Engineer: What is the target?

Analyst: It is an AMP-binding enzyme C-terminal domain-containing protein from Endopterygota, possibly just one domain of it.

Engineer: The target sequence is MAASTRAVSPTELENLILEIEGIIDAAVVGVPDDLAGEVPRAYVVTKPGQNLNEEDIQKFVSSKVTHYKKLAGGVKFINSIPRNPSGKILRNELKIQHS

The starting antibody Fv is VH: QVQLVQSGAEVKKPGSSVKVSCKASGGDIYFFRISWVRQAPGQGLEWMGWIVRISDSTNYAQKFQGRVIITADESSNTAYMELNSLKSEDTAVYYCAKVRVEYDRLNPGGASIYLDIWGQGTMVTVSS VL: DIVLTQTPLSLPVSLGDQASISCRSSQSVLLSDGNSFLHWYLQKPGQSPKLLIYKVSNRFSGVPDRFSGSGSGTDFTLKISRVEAEDLGVYFCSQSDHDLRITFGAGTKLELK

Predicted starting complex, target first:
């Protein structure tokens, strides 16, 4: 079975997700996938009281990207995205803490 | 990329209503905020209000409260602005624009809001 | 309600001049990270307005680096280091309040002498 290895920019997907009304913060990381090798997963922080679910985010992203850039690793809603003092997203901490 | 295309120019009589459409392409209006802004001939920009469908929220400028109705139809991907009880002072170009919101990560009640994509404008002339 | 006061209302220039446009807000509005809500738009003759600068100093995509924004609190400035013909038009500053209600300045017309 051949795995797909197309490159995906986490920043491109993060910027798209941030266009959705009610998203405060977003981070995208690659997670393991049996067929594709690695697929993108989004971690999102929403404004309190928003009626926003994974299906909404998946619908928005899939309408704007090619199939291999879709969020095949799913969407997780978390309280905050870990960042260093300069504001850079600590992507490896996301993979470890919220796998 | 998102584009906004508005309905054509209209001539209206005082006391009537106008409904301007704003069709989006390259994005689903359900997920972003649409604002309406008008500009009378030779004048500046005047904010009228906005709608965001995903949160079922609208907000209108006080000047237009009670006369303006802003709606959006997800199935046609189109936003609408209806202005009732027209007066000659309502003669203007009416713009729709996509709103970009950047929330304060530490205090989500705070946000920065700006208009990144604008429609081409719709001239509405109110004359007897 | 926020009131934005632009000066000057008309700014005659020669091509190649430096231009400076002021916007003063009746209220100081800051995010927790110190960023401000003030934005700049350019409306070229016969066109719809376009975003130029967002959050005081960030140039929007495709905006040349001869445009710069600065300021804090209630006082903000847009500068053009060398005016070109394509820069002519009306410049508007804009701000929003806590309810995301938008206010525009009256505009500054940048025009040839």
């Amino acid at each position: 079975m051949a795995a797909s290895t197309r490159a995906v920019s986490p920043t491109e997907l993060e910027n798209l997700i941030l266009e959705i009304e009610g998203i405060i913060d977003a981070a995208v990381v690659g997670v393991p996938d049996d067929l594709a090798g690695e697929v993108p997963r989004a971690y999102v922080v929403t404004k309190p009281g928003q009626n926003l679910n994974e299906e909404d985010i998946q619908k928005f992203v899939s309408s704007k990207v090619t199939h291999y850039k879709k969020l095949a690793g799913g969407v997780k809603f978390i309280n905050s995205i870990p960042r260093n003092p300069s504001g850079k997203i600590l992507r490896n901490e996301l993979k470890i803490q919220h796998s | 990329q998102v584009q906004l295309v508005q309905s054509g120019a209209e001539v209206k009589k005082p006391g009537s209503s106008v409904k301007v459409s704003c069709k989006a392409s390259g994005g689903d209006i359900y997920f972003f905020r649409i604002s309406w802004v008008r500009q009378a001939p030779g004048q500046g920009l005047e904010w009228m209000g906005w709608i965001v469908r995903i949160s079922d929220s609208t907000n209108y400028a006080q000047k237009f409260q009670g006369r303006v109705i802003i709606t959006a139809d997800e199935s046609s991907n189109t936003a609408y602005m209806e202005l009732n009880s027209l007066k000659s002072e309502d003669t203007a170009v009416y713009y729709c624009a996509k709103v970009r919101v950047e929330y304060d990560r530490l205090n989500p009640g705070g946000a920065s809001i700006y208009l990144d994509i604008w429609g081409q404008g719709t001239m509405v002339t109110v004359s007897s | 309600d926020i009131v934005l006061t632009q000066t000057p209302l008309s700014l005659p220039v020669s091509l190649g001049d430096q231009a400076s446009i002021s916007c003063r807000s009746s209220q100081s509005v800051l995010l927790s990270d110190g960023n401000s809500f003030l934005h700049w738009y350019l409306q070229k003759p016969g066109q719809s307005p376009k975003l130029l600068i967002y959050k005081v100093s960030n140039r929007f995509s495709g905006v040349p680096d001869r445009f710069s924004g600065s300021g804090s609190g209630t006082d903000f400035t847009l500068k053009i280091s060398r005016v070109e013909a394509e820069d002519l038009g009306v410049y508007f500053c804009s701000q929003s309040d806590h309810d995301l209600r938008i206010t525009f300045g009256a505009g500054t017309k940048l025009e040839l002498k």

Where is the site?

Analyst: Numbering sequentially along each chain, it spans the target's Ile20 to Ile23 loop, strand residues Ile24 and Asp25, loop residues including Lys47 and Arg83, and helix residues including Glu19 and Phe60. All structures and outcomes here are computed predictions, not measurements.

Engineer: What does tryptophan in place of VH Phe31, in CDR-H1, do?

Analyst: Predicted affinity falls. Phenylalanine rests against the target's Ile20, Asp56, Lys59 and Phe60, with a backbone hydrogen bond to Glu21. The variant has no reliable pose, but the larger ring may fit this space poorly.

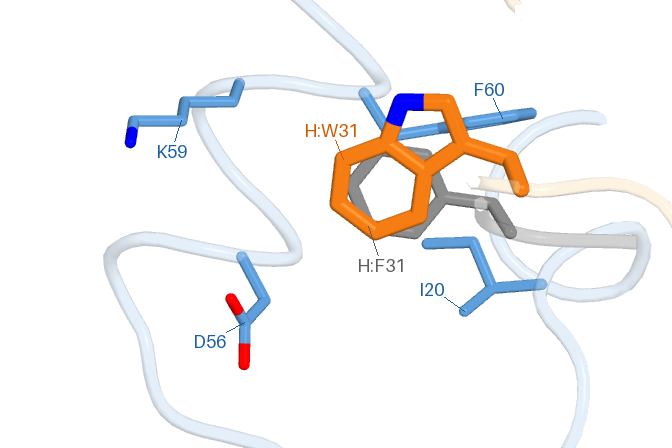
Tryptophan in place of VH Phe31, with the old side chain gray, the new one orange, and target Ile20, Asp56, Lys59 and Phe60 blue. The close-ups each come from a single predicted structure, whose polar contacts are dashed; some don't hold up in repeat predictions, and the text doesn't count them.

Engineer: And asparagine in place of VH Phe31?

Analyst: Computed binding goes down, and the placement is uncertain. A small polar amide probably cannot replace a ring against the target's Ile20 and Phe60.

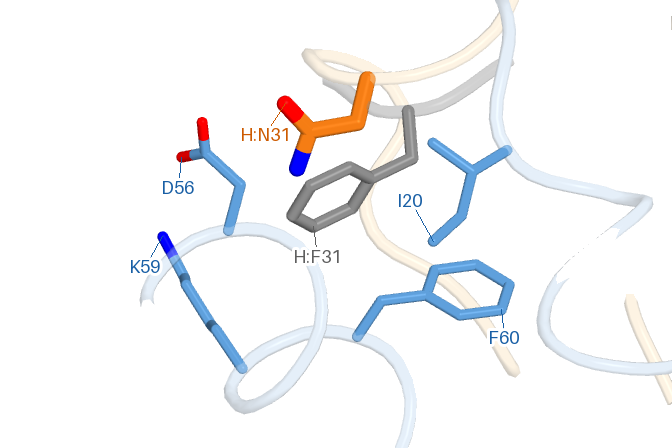
Asparagine in place of VH Phe31, laid onto the earlier pose, with target Ile20, Asp56, Lys59 and Phe60.

Engineer: How about tyrosine in place of VH Arg105, in CDR-H3?

Analyst: That is expected to reduce affinity. Arginine lies against the target's Asp25 and Arg83, forming a salt bridge with the former despite the latter's like charge. The variant cannot be placed confidently, but losing the bridge plausibly costs more than relieving the repulsion gains.

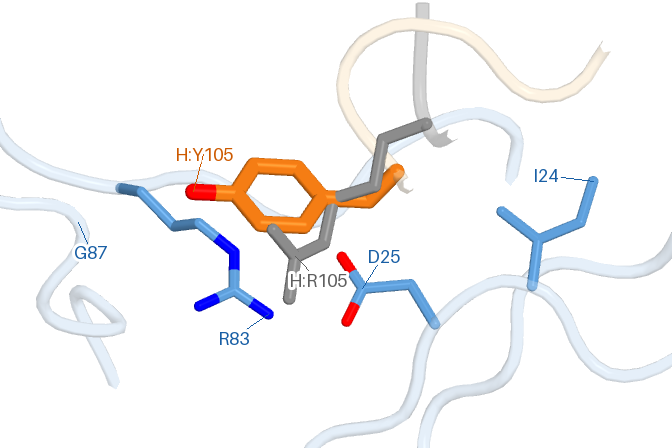
Tyrosine in place of VH Arg105, with target Ile24, Asp25, Arg83 and Gly87.

Engineer: What about histidine in place of VH Arg33, in CDR-H1?

Analyst: Predicted affinity falls, with no dependable pose. Arginine makes a salt bridge with the target's Glu21, which the shorter, mostly neutral histidine is unlikely to keep.

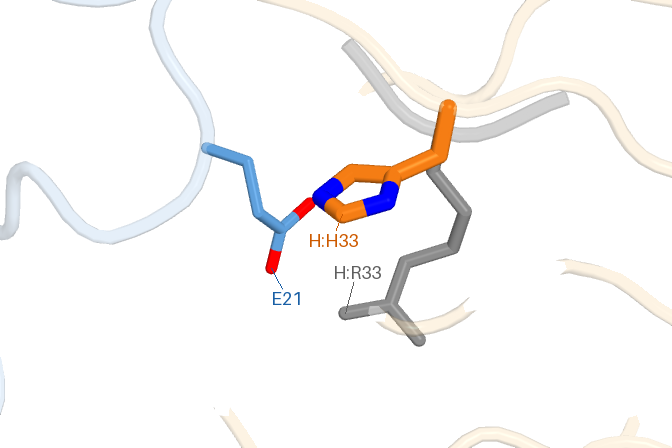
Histidine in place of VH Arg33, laid onto the earlier pose, with target Glu21.

Engineer: And leucine in place of VH Phe31?

Analyst: Down goes computed binding, and the geometry is unresolved. Leucine is hydrophobic but not flat. Together with tryptophan and asparagine, it suggests that the patch by the target's Phe60 suits phenylalanine's particular size and shape.

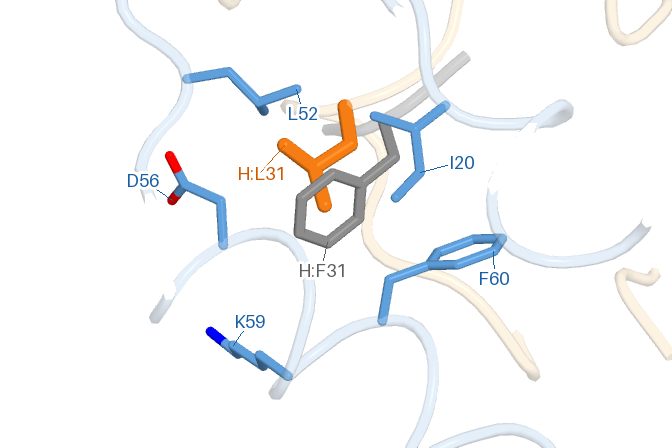
Leucine in place of VH Phe31, with target Ile20, Leu52, Asp56, Lys59 and Phe60.

Engineer: What does serine in place of VH Tyr103, in CDR-H3, do?

Analyst: The swap is expected to reduce affinity. Tyrosine hydrogen-bonds to the target's Glu21 and covers Gly22, Ile24 and Lys47. No trustworthy pose emerges for serine, which keeps a hydroxyl but presumably lacks the reach and surface.

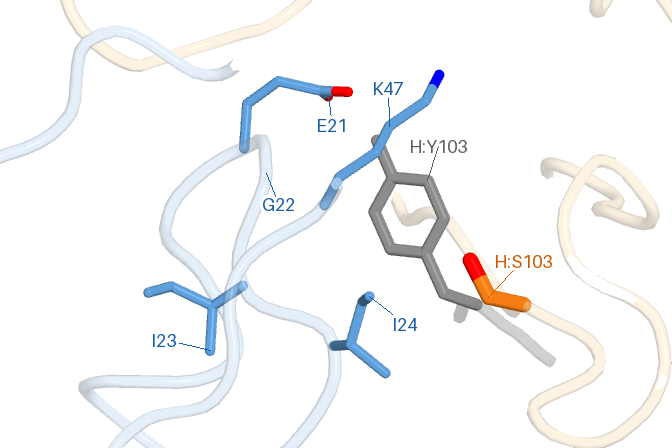
Serine in place of VH Tyr103, laid onto the earlier pose, with target Glu21, Gly22, Ile23, Ile24 and Lys47.

Engineer: How does threonine in place of VH Val101, in CDR-H3, fare?

Analyst: Predicted affinity rises sharply, making this the best design so far. Valine only grazes the target's Leu18 and Glu21, whereas threonine sits against Glu21 and hydrogen-bonds to it. Trading a methyl for a hydroxyl gives the carboxylate a partner with little change in shape, which likely explains the gain, even though VH Ile54 loses its packing against Glu21.

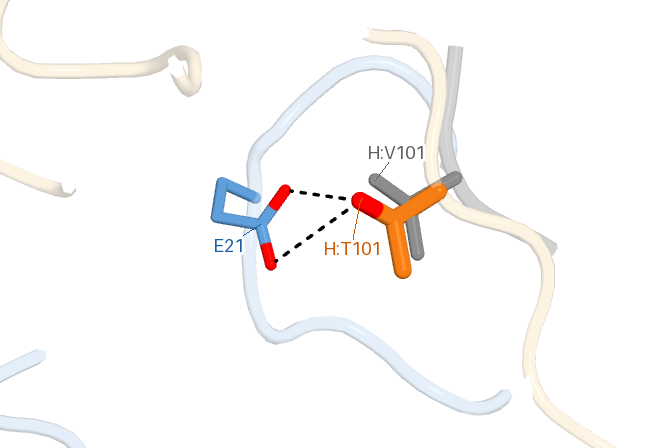
Threonine in place of VH Val101, with target Glu21.

Engineer: On that design, what about tryptophan in place of VH Arg100, in CDR-H3?

Analyst: Computed binding goes down. Arginine just brushes the target's Leu18 and Glu19. Tryptophan presses against both, and VH Phe32 gains contact with the target's Phe60, so the added contact doesn't explain the result. Removing a positive charge near Glu19 may matter.

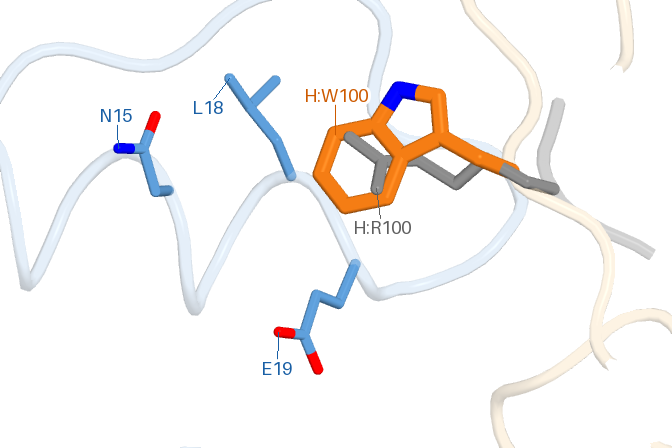
Tryptophan in place of VH Arg100, with target Asn15, Leu18 and Glu19.

Engineer: And lysine in place of VH Tyr103?

Analyst: Predicted affinity falls steeply. In the best design so far, tyrosine lies across the target's Gly22, Ile23, Ile24 and Lys47 while hydrogen-bonding to Glu21. The variant's pose is uncertain. Like serine, lysine lacks the ring, and its charge might also repel Lys47.

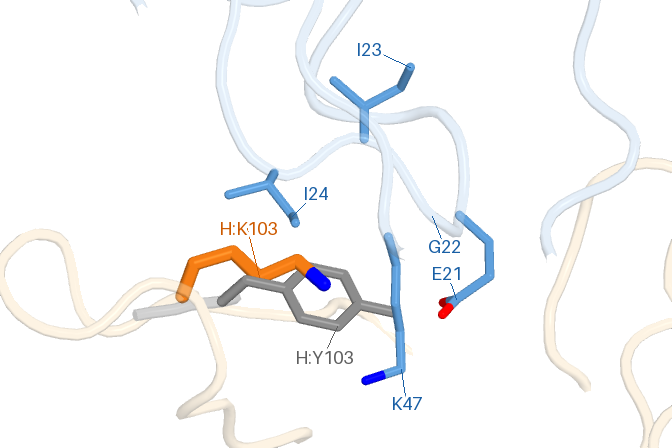
Lysine in place of VH Tyr103, laid onto the earlier pose, with target Glu21, Gly22, Ile23, Ile24 and Lys47.

Engineer: What happens with tyrosine in place of VH Phe32, in CDR-H1?

Analyst: It is expected to enhance affinity, and joins Thr101 in the best design so far. Phenylalanine hardly reaches the target's Glu21, while tyrosine settles against Glu19 and Phe60. The hydroxyl extends the ring and may suit this partly polar surface, though no hydrogen bond appears.

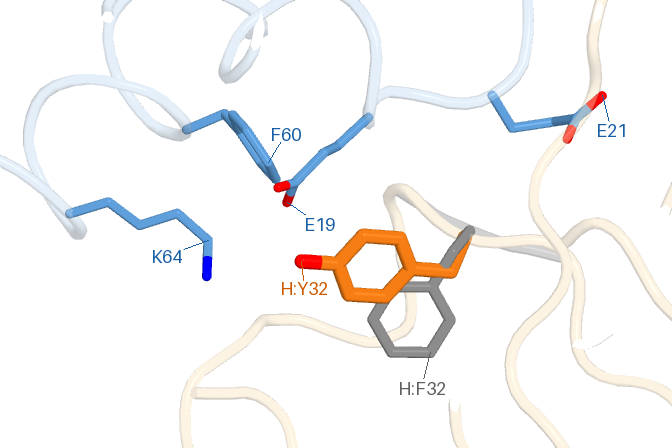
Tyrosine in place of VH Phe32, with target Glu19, Glu21, Phe60 and Lys64.

Engineer: How about tryptophan in place of VH Ser55, in CDR-H2?

Analyst: Computed binding goes down by a wide margin. Serine only skims the target's Gln50. Tryptophan hydrogen-bonds to it and lies against Glu21, Gly22, Lys47 and Gln50. Those contacts don't account for the loss, though the bulk may crowd a loop that VH Tyr103 already covers.

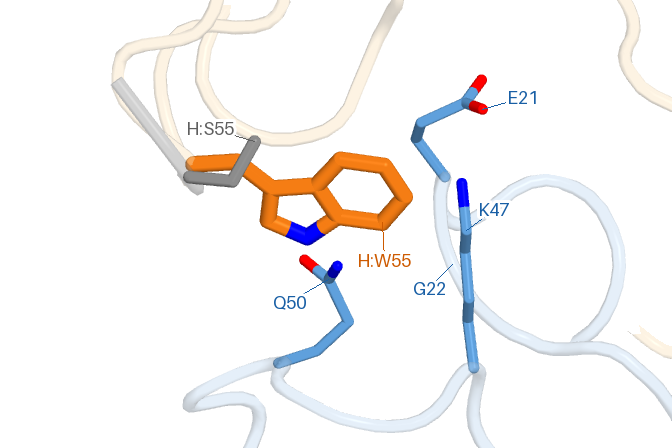
Tryptophan in place of VH Ser55, with target Glu21, Gly22, Lys47 and Gln50.

Engineer: And methionine in place of VH Ile113, in CDR-H3?

Analyst: Predicted affinity rises, so the swap is added to the best design so far. Neither residue touches the target consistently, and VH Tyr103 loses contact with the target's Ile23. The contacts leave the gain unexplained, but the unbranched side chain may change how CDR-H3 settles.

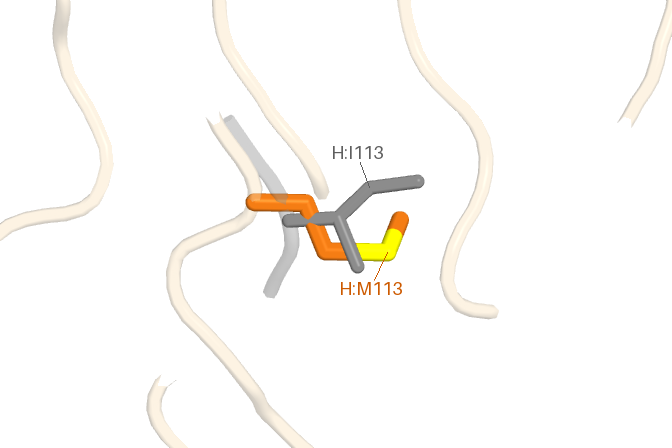
Methionine in place of VH Ile113, with no target residue close enough to draw.

Engineer: What about leucine in place of VH Ile29, in CDR-H1?

Analyst: Computed binding stays about the same, and isoleucine remains. The two are similar in size and chemistry, and neither makes lasting contact with the target.

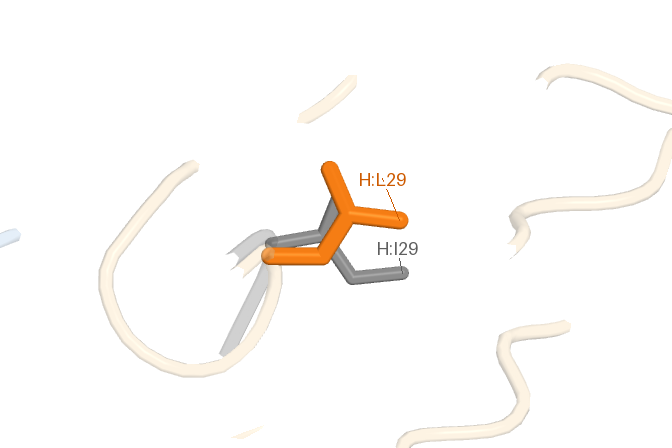
Leucine in place of VH Ile29, with no target residue close enough to draw.

Engineer: What does glutamate in place of VL Leu100, in CDR-L3, do?

Analyst: Predicted affinity is essentially unchanged, so the swap is not kept. Leucine scarcely meets the target's Lys47, while glutamate forms a salt bridge with it. However, VH Arg33 now lies near Lys47 too, and that like charge may offset the benefit.

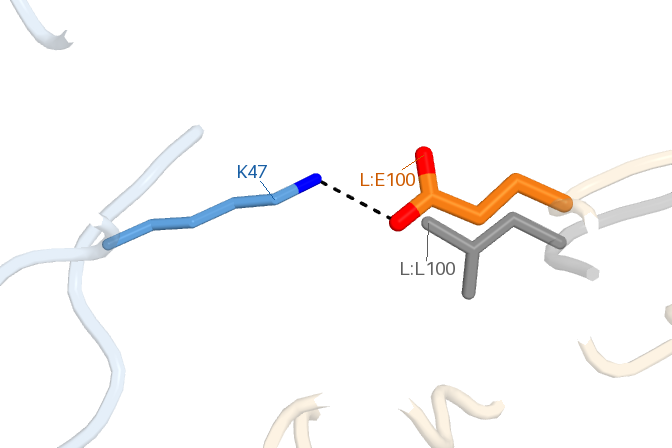
Glutamate in place of VL Leu100, with target Lys47.

Engineer: And threonine in place of VH Ser57, in CDR-H2?

Analyst: It is expected to leave affinity much as it is, and serine stays. Neither side chain engages the target steadily, so the extra methyl probably has little to act on.

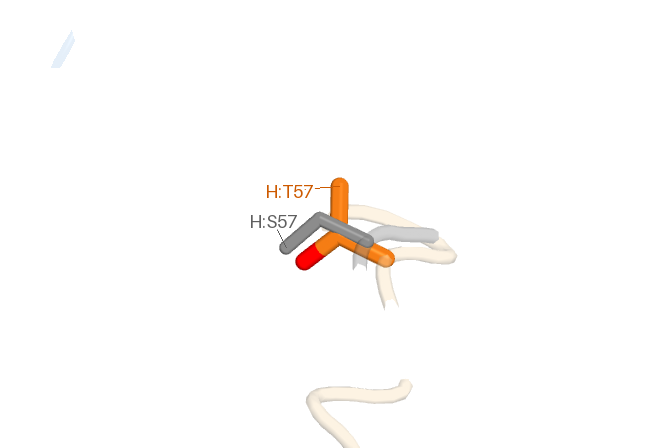
Threonine in place of VH Ser57, with no target residue close enough to draw.

Engineer: Which design is best overall?

Analyst: The one carrying VH Tyr32, Thr101 and Met113. Its predicted affinity is far above the starting design's, and its interface is modelled with confidence.

Its sequence is VH: QVQLVQSGAEVKKPGSSVKVSCKASGGDIYFYRISWVRQAPGQGLEWMGWIVRISDSTNYAQKFQGRVIITADESSNTAYMELNSLKSEDTAVYYCAKVRTEYDRLNPGGASMYLDIWGQGTMVTVSS VL: DIVLTQTPLSLPVSLGDQASISCRSSQSVLLSDGNSFLHWYLQKPGQSPKLLIYKVSNRFSGVPDRFSGSGSGTDFTLKISRVEAEDLGVYFCSQSDHDLRITFGAGTKLELK

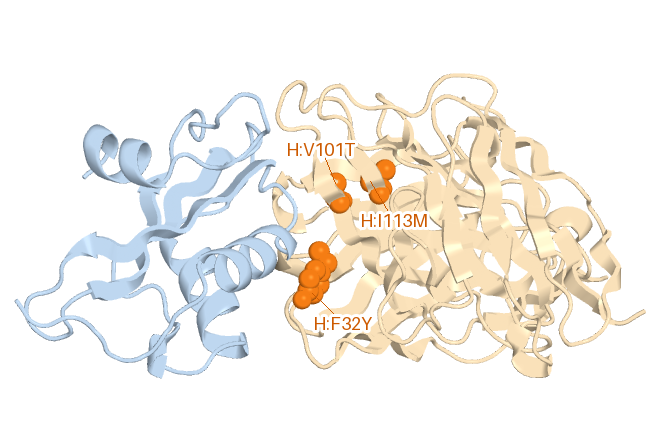
The final complex, with the target pale blue, the binder pale orange and the changed side chains as orange spheres.

Engineer: What does this target want from a binder?

Analyst: The predictions favor surrounding the target's Glu21 with polar partners: a salt bridge from VH Arg33, and hydrogen bonds from VH Thr101, Tyr103 and the backbone of Phe31. They favor aromatic rings on either side, with VH Phe31 and Tyr32 against the target's Phe60, and VH Tyr103 over Gly22, Ile24 and Lys47. Arginine suits VH position 105, facing the target's Asp25, and position 100, beside Glu19. Methionine is preferred at VH position 113, for unclear reasons.

In the model, VH Val52, Ile54 and Pro108 add packing against the target's Glu21, Leu52 and Ile24 respectively, though none is varied here. The predictions argue against reshaping VH Phe31, removing the ring of VH Tyr103, or giving up those arginines. They also disfavor tryptophan at VH positions 55 and 100, where more contact comes with weaker computed binding.